# Editing a nanobody against an oxygenase ferredoxin

The target is the ferredoxin subunit of a non-heme iron oxygenase from Pseudomonadota. The site combines short strands and the turn between them with neighbouring loops that carry several acidic side chains.

Target sequence: MVETAVLCPVADIPEGEIRAEFLPNGTVIALYKVDGDIYATEDTCTHGAASLSEDGTLKGKVVECSWHNGCFDITTGEACASPCSEALRTYPVKIVGGIINVEYEGS

Starting nanobody: DVQLVESGGGLVQPGGSLRLSCAASGRILSSLIMGWFRQAPGKEREFVVAILRRGPSRDAVSLEGRFTISRDNAKNTVYLQINSLRPEDTAVYYCASGSLRREYLYLPEENYDYWGQGTLVTVSS

Predicted structure:
């Protein structure tokens, strides 16, 4: 069942920042602000057990994992290059009254 | 390895407040998440609140915001502020440490690798 999490104001996230958020289903996600738009992926790098919000670097719409040099497109989750092959899970984002909402699978 | 020591438990009256501390020692670098759990007499251990290394946190909805977690990374210490204490808050409170995993779930206790021995909080009736 798809559910919606009401998170934080868009204004609370600086441009180019990666911010962690807790979903009610127990998952931790990463939020990205690029050119005023918000994107969301799972926070754990599929390349290794590293946190993208803690240890990642955002360059345009590509997040790089500093621990393993993996990279991912934040809009699709797709890995950009070797050695990473597994995509990140992405989450649909909607802005409602300036507040970030994320759709996720409920339990 | 990480060792966790809780302190600050004791006897308090209903409506009172208490601050618990959890001092971590050893290699803490792999600990991306710290949490508090509690176990009341005759009950299963339950999730109270969790905090990430940079400060984002989430409490159990049933606790109605009465429990606030904070983290001092320079001291390797996590704090739990408990306000508006009620008799049903009587429990042994445990500090726990875990790392993020693929499809990480912060609620289940089995996702936490290291545990303290607990500190008893008793709320008089």
């Amino acid at each position: 069942m798809v559910e919606t999490a009401v998170l934080c104001p868009v204004a609370d996230i600086p441009e180019g920042e990666i911010r962690a958020e807790f979903l009610p289903n127990g998952t931790v996600i990463a939020l990205y602000k690029v050119d005023g738009d918000i994107y969301a992926t799972e926070d754990t790098c599929t390349h290794g057990a590293a946190s993208l919000s803690e240890d990642g670097t955002l360059k345009g719409k590509v997040v790089e994992c500093s621990w393993h040099n993996g990279c991912f497109d934040i809009t699709t989750g797709e890995a950009c290059a070797s050695p990473c092959s597994e995509a990140l899970r992405t989450y649909p984002v909607k802005i409602v009254g300036g507040i970030i909402n994320v759709e996720y699978e409920g339990s | 390895d990480v060792q966790l020591v809780e302190s600050g438990g004791g006897l308090v009256q209903p409506g009172g407040s208490l601050r618990l501390s959890c001092a971590a020692s050893g290699r803490i670098l792999s600990s991306l998440i710290m949490g508090w759990f509690r176990q009341a007499p005759g009950k299963e251990r339950e999730f109270v609140v969790a905090i990430l290394r940079r400060g984002p946190s989430r409490d159990a909805v049933s606790l109605e915001g009465r429990f606030t977690i904070s983290r001092d990374n320079a001291k390797n210490t996590v704090y739990l502020q408990i306000n508006s204490l009620r008799p049903e808050d009587t429990a042994v409170y445990y500090c726990a440490s875990g790392s993020l995993r693929r499809e990480y779930l912060y609620l289940p206790e089995e996702n936490y690798d290291y545990w303290g021995q607990g500190t008893l909080v008793t709320v008089s009736s």

Every structure and binding effect described here is inferred by computation, and none has been measured. Numbering runs sequentially along each chain, without an antibody scheme. Each candidate is made from, and compared with, the best design so far, called the reference.

## L to Y at position 32

The first candidate changes L to Y at position 32 in CDR1, and predicted binding is stronger. The leucine only grazes target S51. Tyrosine rests against that serine and hydrogen-bonds to target D43, while binder Y106 gains contact with target T27. A longer side chain with a polar tip probably suits this acidic loop. The candidate becomes the reference.

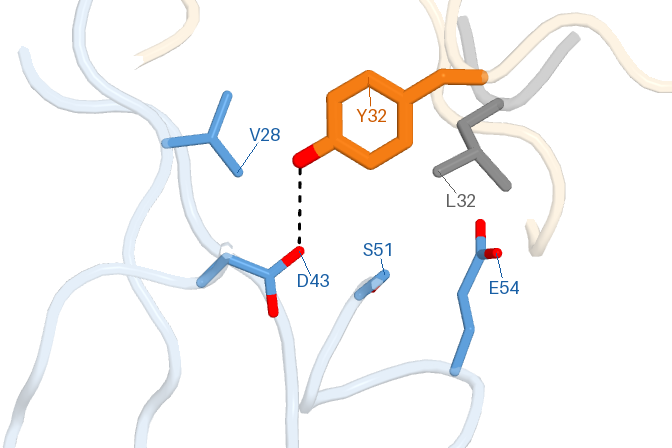
L to Y at position 32 near target D43 and S51, with the old side chain gray, the new one orange and target residues blue. Here and below, any dashes link polar atoms that lie close in one sampled model; the text follows the consensus of the predictions, so the two can differ.

## R to K at position 54, L to N at position 105

Changing R to K at position 54 in CDR2 and L to N at position 105 in CDR3 strengthens predicted binding. Lysine stays against target E54 but gives up arginine's hydrogen bonds to the backbone of target S53 and E54. Where leucine brushed target G26 and T27, asparagine settles on G26 and hydrogen-bonds to the N25 backbone. That bond could help, though this candidate cannot separate the edits. Both carry forward.

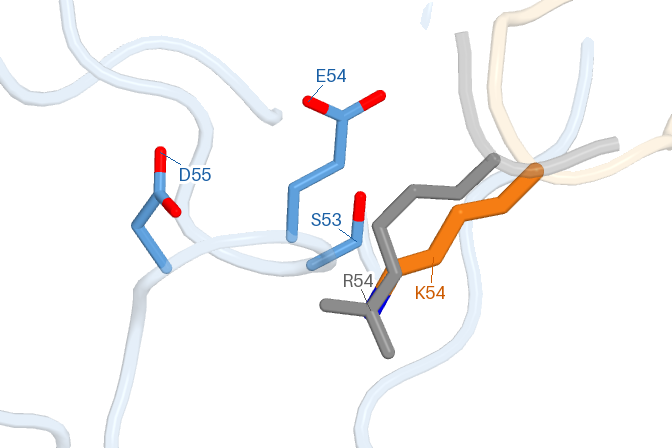
R to K at position 54, with target S53, E54 and D55.

## A to I at position 50

With A to I at position 50 in CDR2, predicted binding is about the same. Either side chain touches target F22. Binder Y106 and L107 gain contact with target V28 and N25, respectively, but binder Y32 loses its bond to target D43. These changes may cancel out, and the reference keeps alanine.

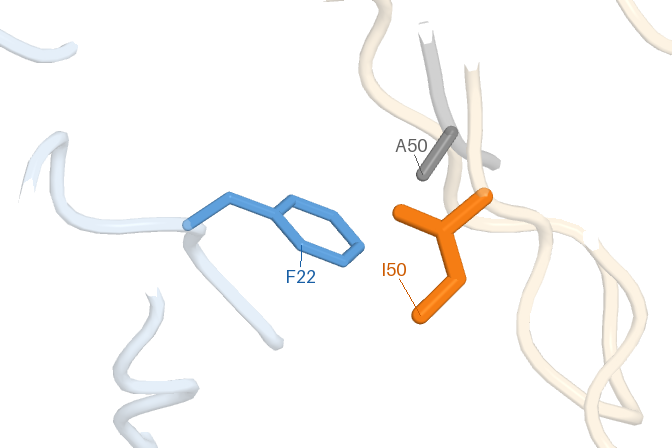
A to I at position 50, beside target F22.

## R to M at position 102, Y to A at position 104

Predicted binding is weaker after two CDR3 edits, R to M at position 102 and Y to A at position 104. Arginine lies against target T46 and forms a salt bridge with E86, whereas uncharged methionine finds no lasting partner. Alanine trades tyrosine's light touch on target G26 and T27 for a backbone hydrogen bond with V28. Binder L100 also leaves target A49, A50 and S51. The lost charge pair is a plausible cause, but either edit could contribute. Neither is kept.

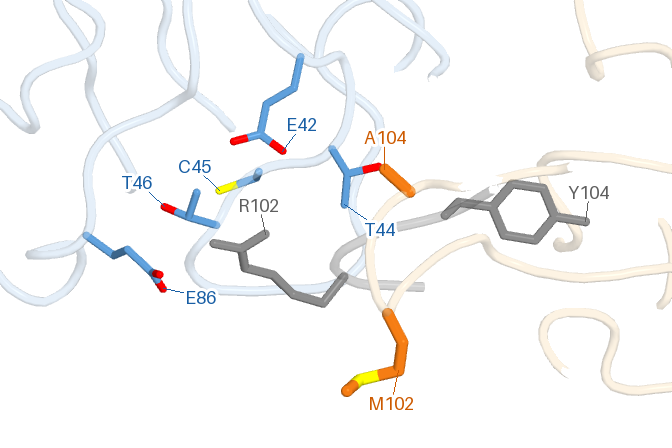
R to M at position 102 and Y to A at position 104, with target T44, T46 and E86.

## Y to W at position 106

Y to W at position 106 in CDR3 weakens predicted binding. Tyrosine covers target F22, G26 and T27 and hydrogen-bonds to the L23 backbone. Tryptophan retains the F22 contact and a backbone-to-backbone bond with G26, but loses the rest. Binder A50 and P56 also come away from target F22, suggesting that the larger ring crowds its neighbours. Tyrosine stays.

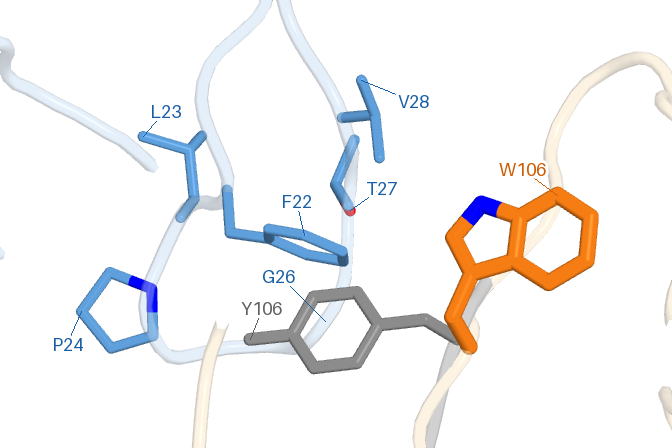
Y to W at position 106, with target F22, L23, G26 and T27.

## L to V at position 100, Y to W at position 106

This candidate pairs L to V at position 100 in CDR3 with Y to W at position 106, and predicted binding is much weaker. The nanobody cannot be placed reliably, so its new contacts are unknown. Since tryptophan alone costs less, valine probably adds to the damage, perhaps by falling short of leucine's seat on target A49, A50 and S51. Both edits are dropped.

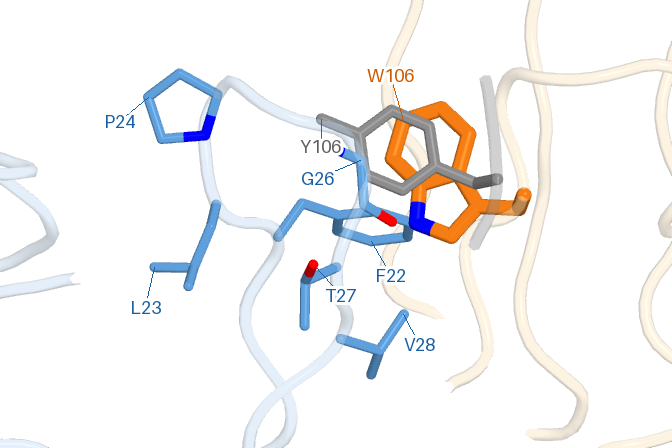
Y to W at position 106 in this candidate, with target F22, L23 and G26.

## K to H at position 54

K to H at position 54 leaves predicted binding essentially unchanged. Histidine leans on target E54 just as lysine does. Because histidine is usually neutral, a full positive charge seems unnecessary here. The reference retains lysine.

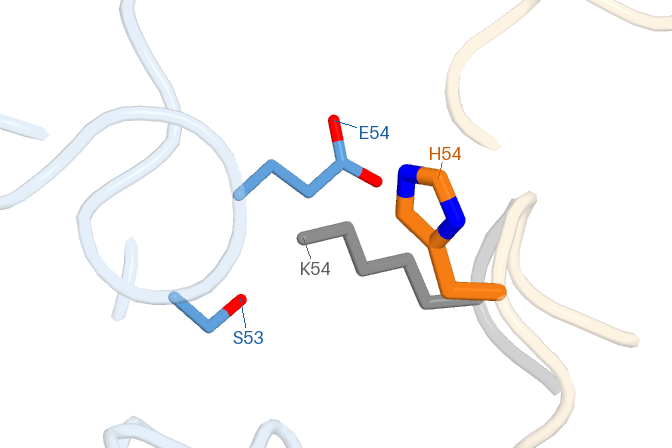
K to H at position 54, beside target S53 and E54.

## L to T at position 107

For L to T at position 107 in CDR3, predicted binding is much weaker. Leucine lies over target G26, where the absence of a side chain leaves the backbone exposed. A shorter, more polar residue may cover it poorly, although the variant gives no dependable binding geometry to check. Leucine remains.

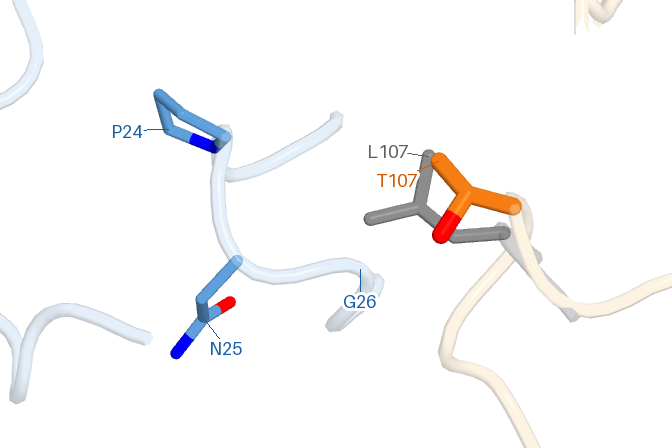
L to T at position 107, laid onto the reference pose near target P24, N25 and G26.

## L to N at position 100, Y to P at position 104

Together, L to N at position 100 and Y to P at position 104 give weaker predicted binding. Asparagine keeps leucine's contact with target S51 and hydrogen-bonds to T44 and the backbone of A49 and A50. Proline, like tyrosine, only skims the target. The contacts do not explain the decline. The new bonds may not repay the cost of taking an amide out of water, or proline may strain CDR3. The reference stands.

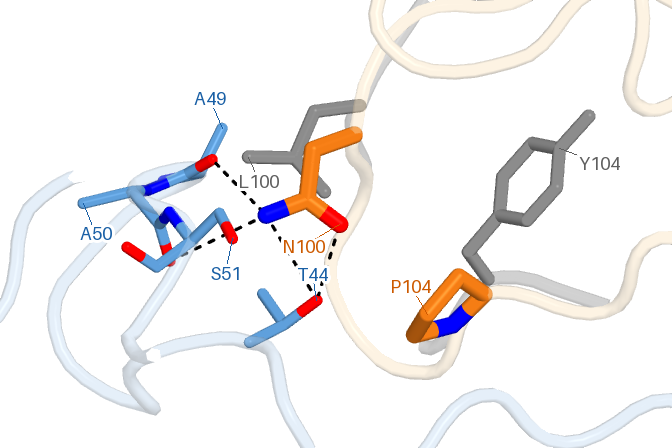
L to N at position 100 and Y to P at position 104, with target T44, A49, A50 and S51.

## S to N at position 57, R to K at position 58

Predicted binding holds roughly steady with S to N at position 57 and R to K at position 58, both in CDR2. Asparagine is as marginal a neighbour of target F22 as serine. Lysine keeps arginine's contact with target F22 but not P24, so a long side chain beside the ring may be enough. Neither edit is adopted.

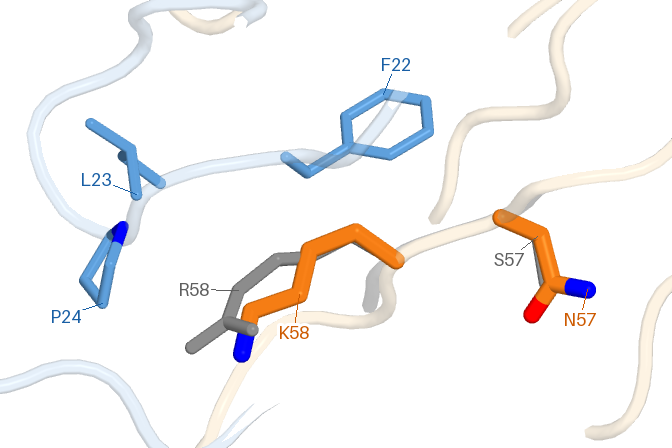
S to N at position 57 and R to K at position 58, with target F22, L23 and P24.

## R to K at position 53, L to N at position 107

Combining R to K at position 53 in CDR2 with L to N at position 107 makes predicted binding weaker. Arginine's salt bridge and packing with target E54 give way to a backbone hydrogen bond, and asparagine loses leucine's hold on target G26. The nanobody shifts, bringing its F47 against target F22, N25 and G26. Binder I33 and P56 leave target F22, and binder Y32 releases target D43. Either edit could trigger this movement, and both are discarded.

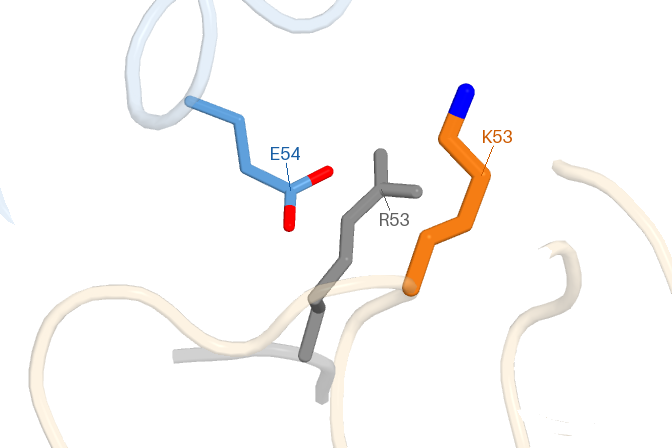
R to K at position 53, beside target E54.

## P to V at position 56, S to I at position 57

P to V at position 56 and S to I at position 57, both in CDR2, leave predicted binding much weaker. In the reference, proline rests on target F22 and serine hardly reaches it. The variant has no trustworthy placement. Both new side chains branch next to the backbone, which might distort the loop, but their effects cannot be separated. They are not retained.

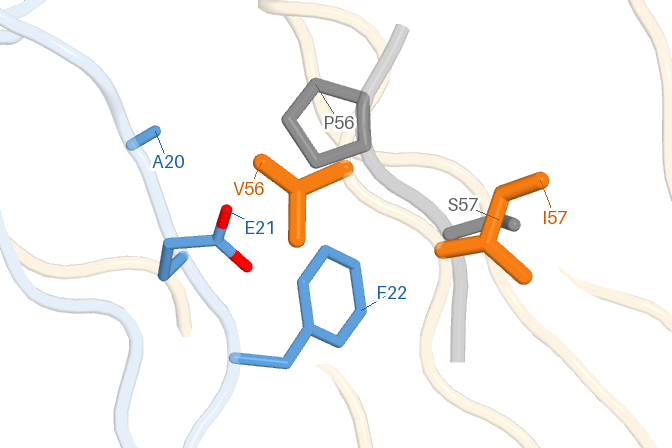
P to V at position 56 and S to I at position 57, laid onto the reference pose near target A20, E21 and F22.

## N to M at position 105

When the edit is N to M at position 105, predicted binding is weaker. Methionine touches target G26 and T27 but cannot supply asparagine's hydrogen bond to the N25 backbone. Binder P56 also loses target F22. This supports the idea that the target's turn prefers a polar partner here to leucine or methionine. Asparagine stays.

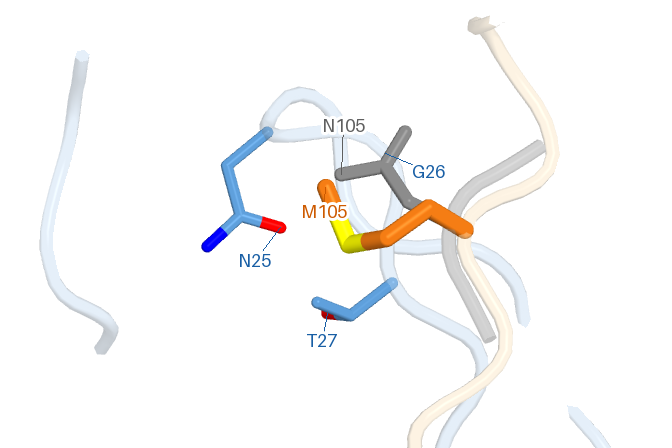
N to M at position 105, with target N25, G26 and T27.

## K to P at position 54, R to T at position 58

With K to P at position 54 and R to T at position 58, predicted binding is much weaker. Lysine normally meets target E54, and arginine spans target F22 and P24, but the variant's position is too uncertain to read contacts. Proline could bend CDR2, or threonine could lack the reach of arginine and lysine. The reference is unchanged.

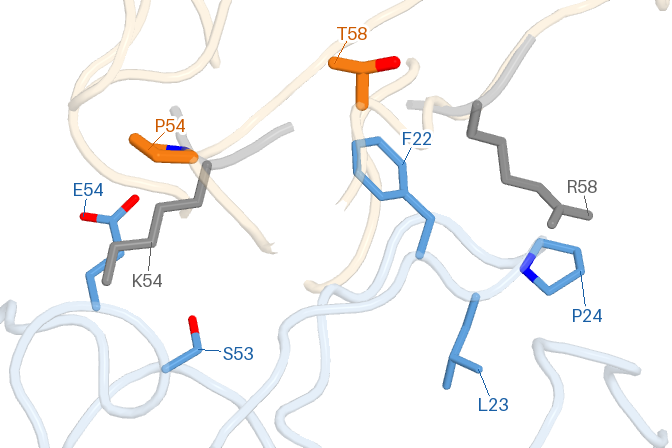
K to P at position 54 and R to T at position 58, laid onto the reference pose near target F22, P24 and E54.

## P to T at position 56

P to T at position 56 yields stronger predicted binding. Threonine preserves proline's contact with target F22, extends it to E21 and hydrogen-bonds to the A20 backbone. Binder L107 also gains target N25. Threonine offers both a methyl group and a hydroxyl, which likely suits a strand presenting a ring beside exposed backbone. This becomes the reference.

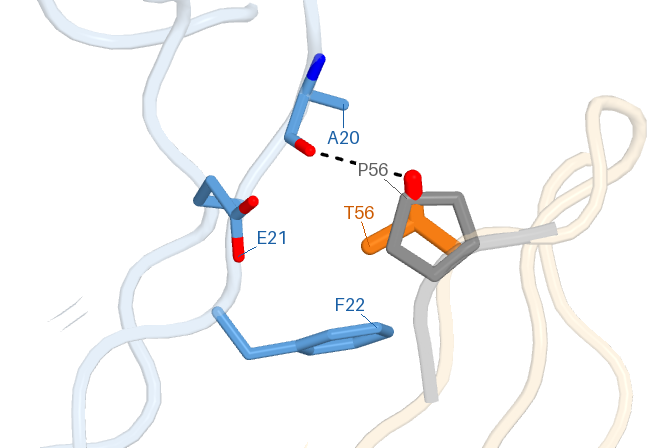
P to T at position 56, with target A20, E21 and F22.

## S to T at position 57

After S to T at position 57, predicted binding is much weaker. Serine only brushes target F22, so its contacts cannot explain why the variant finds no convincing fit. Loop shape may be responsible: threonine and the earlier isoleucine both branch beside the backbone, while serine and the tolerated asparagine do not. Serine stays.

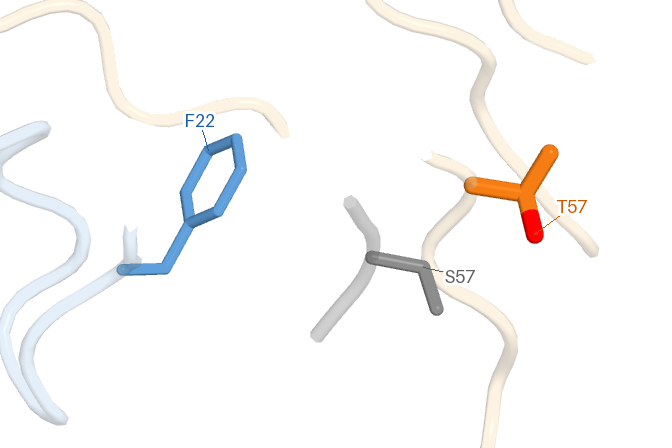
S to T at position 57, beside target F22.

## What this target wants from a binder

The best design carries L to Y at position 32, R to K at position 54, P to T at position 56 and L to N at position 105. Its modelled interface is confident, and predicted binding is much stronger than at the start.

Final nanobody: DVQLVESGGGLVQPGGSLRLSCAASGRILSSYIMGWFRQAPGKEREFVVAILRKGTSRDAVSLEGRFTISRDNAKNTVYLQINSLRPEDTAVYYCASGSLRREYNYLPEENYDYWGQGTLVTVSS

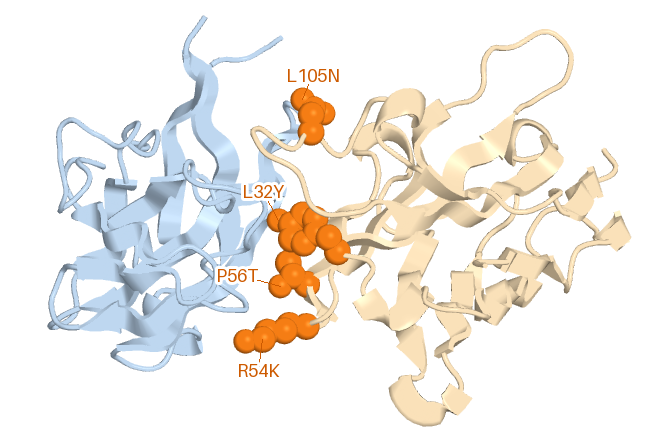
The final complex, with the target pale blue, the binder pale orange and side chains that differ from the start as orange spheres.

The predictions favor enclosing target F22, here with binder I33, A50, L52, T56, R58 and Y106. They also favor polar groups that meet the target's backbone: binder T56 at target A20, N105 at N25 and Y106 at L23. Leucine at binder position 107 covers target G26.

On the loops, the favored design pairs binder Y32 with target D43 and lays binder L100 across target A49 to S51. Binder R53 and R102 form salt bridges with target E54 and E86, though neither arginine was edited alone. Binder position 54 accepts lysine or histidine.

The clearest edits to avoid, by prediction, are tryptophan at binder position 106, methionine at 105, and threonine at 57 or 107. Valine at 100, isoleucine at 57, proline at 54 and threonine at 58 also deserve caution, although each appears only in a paired edit.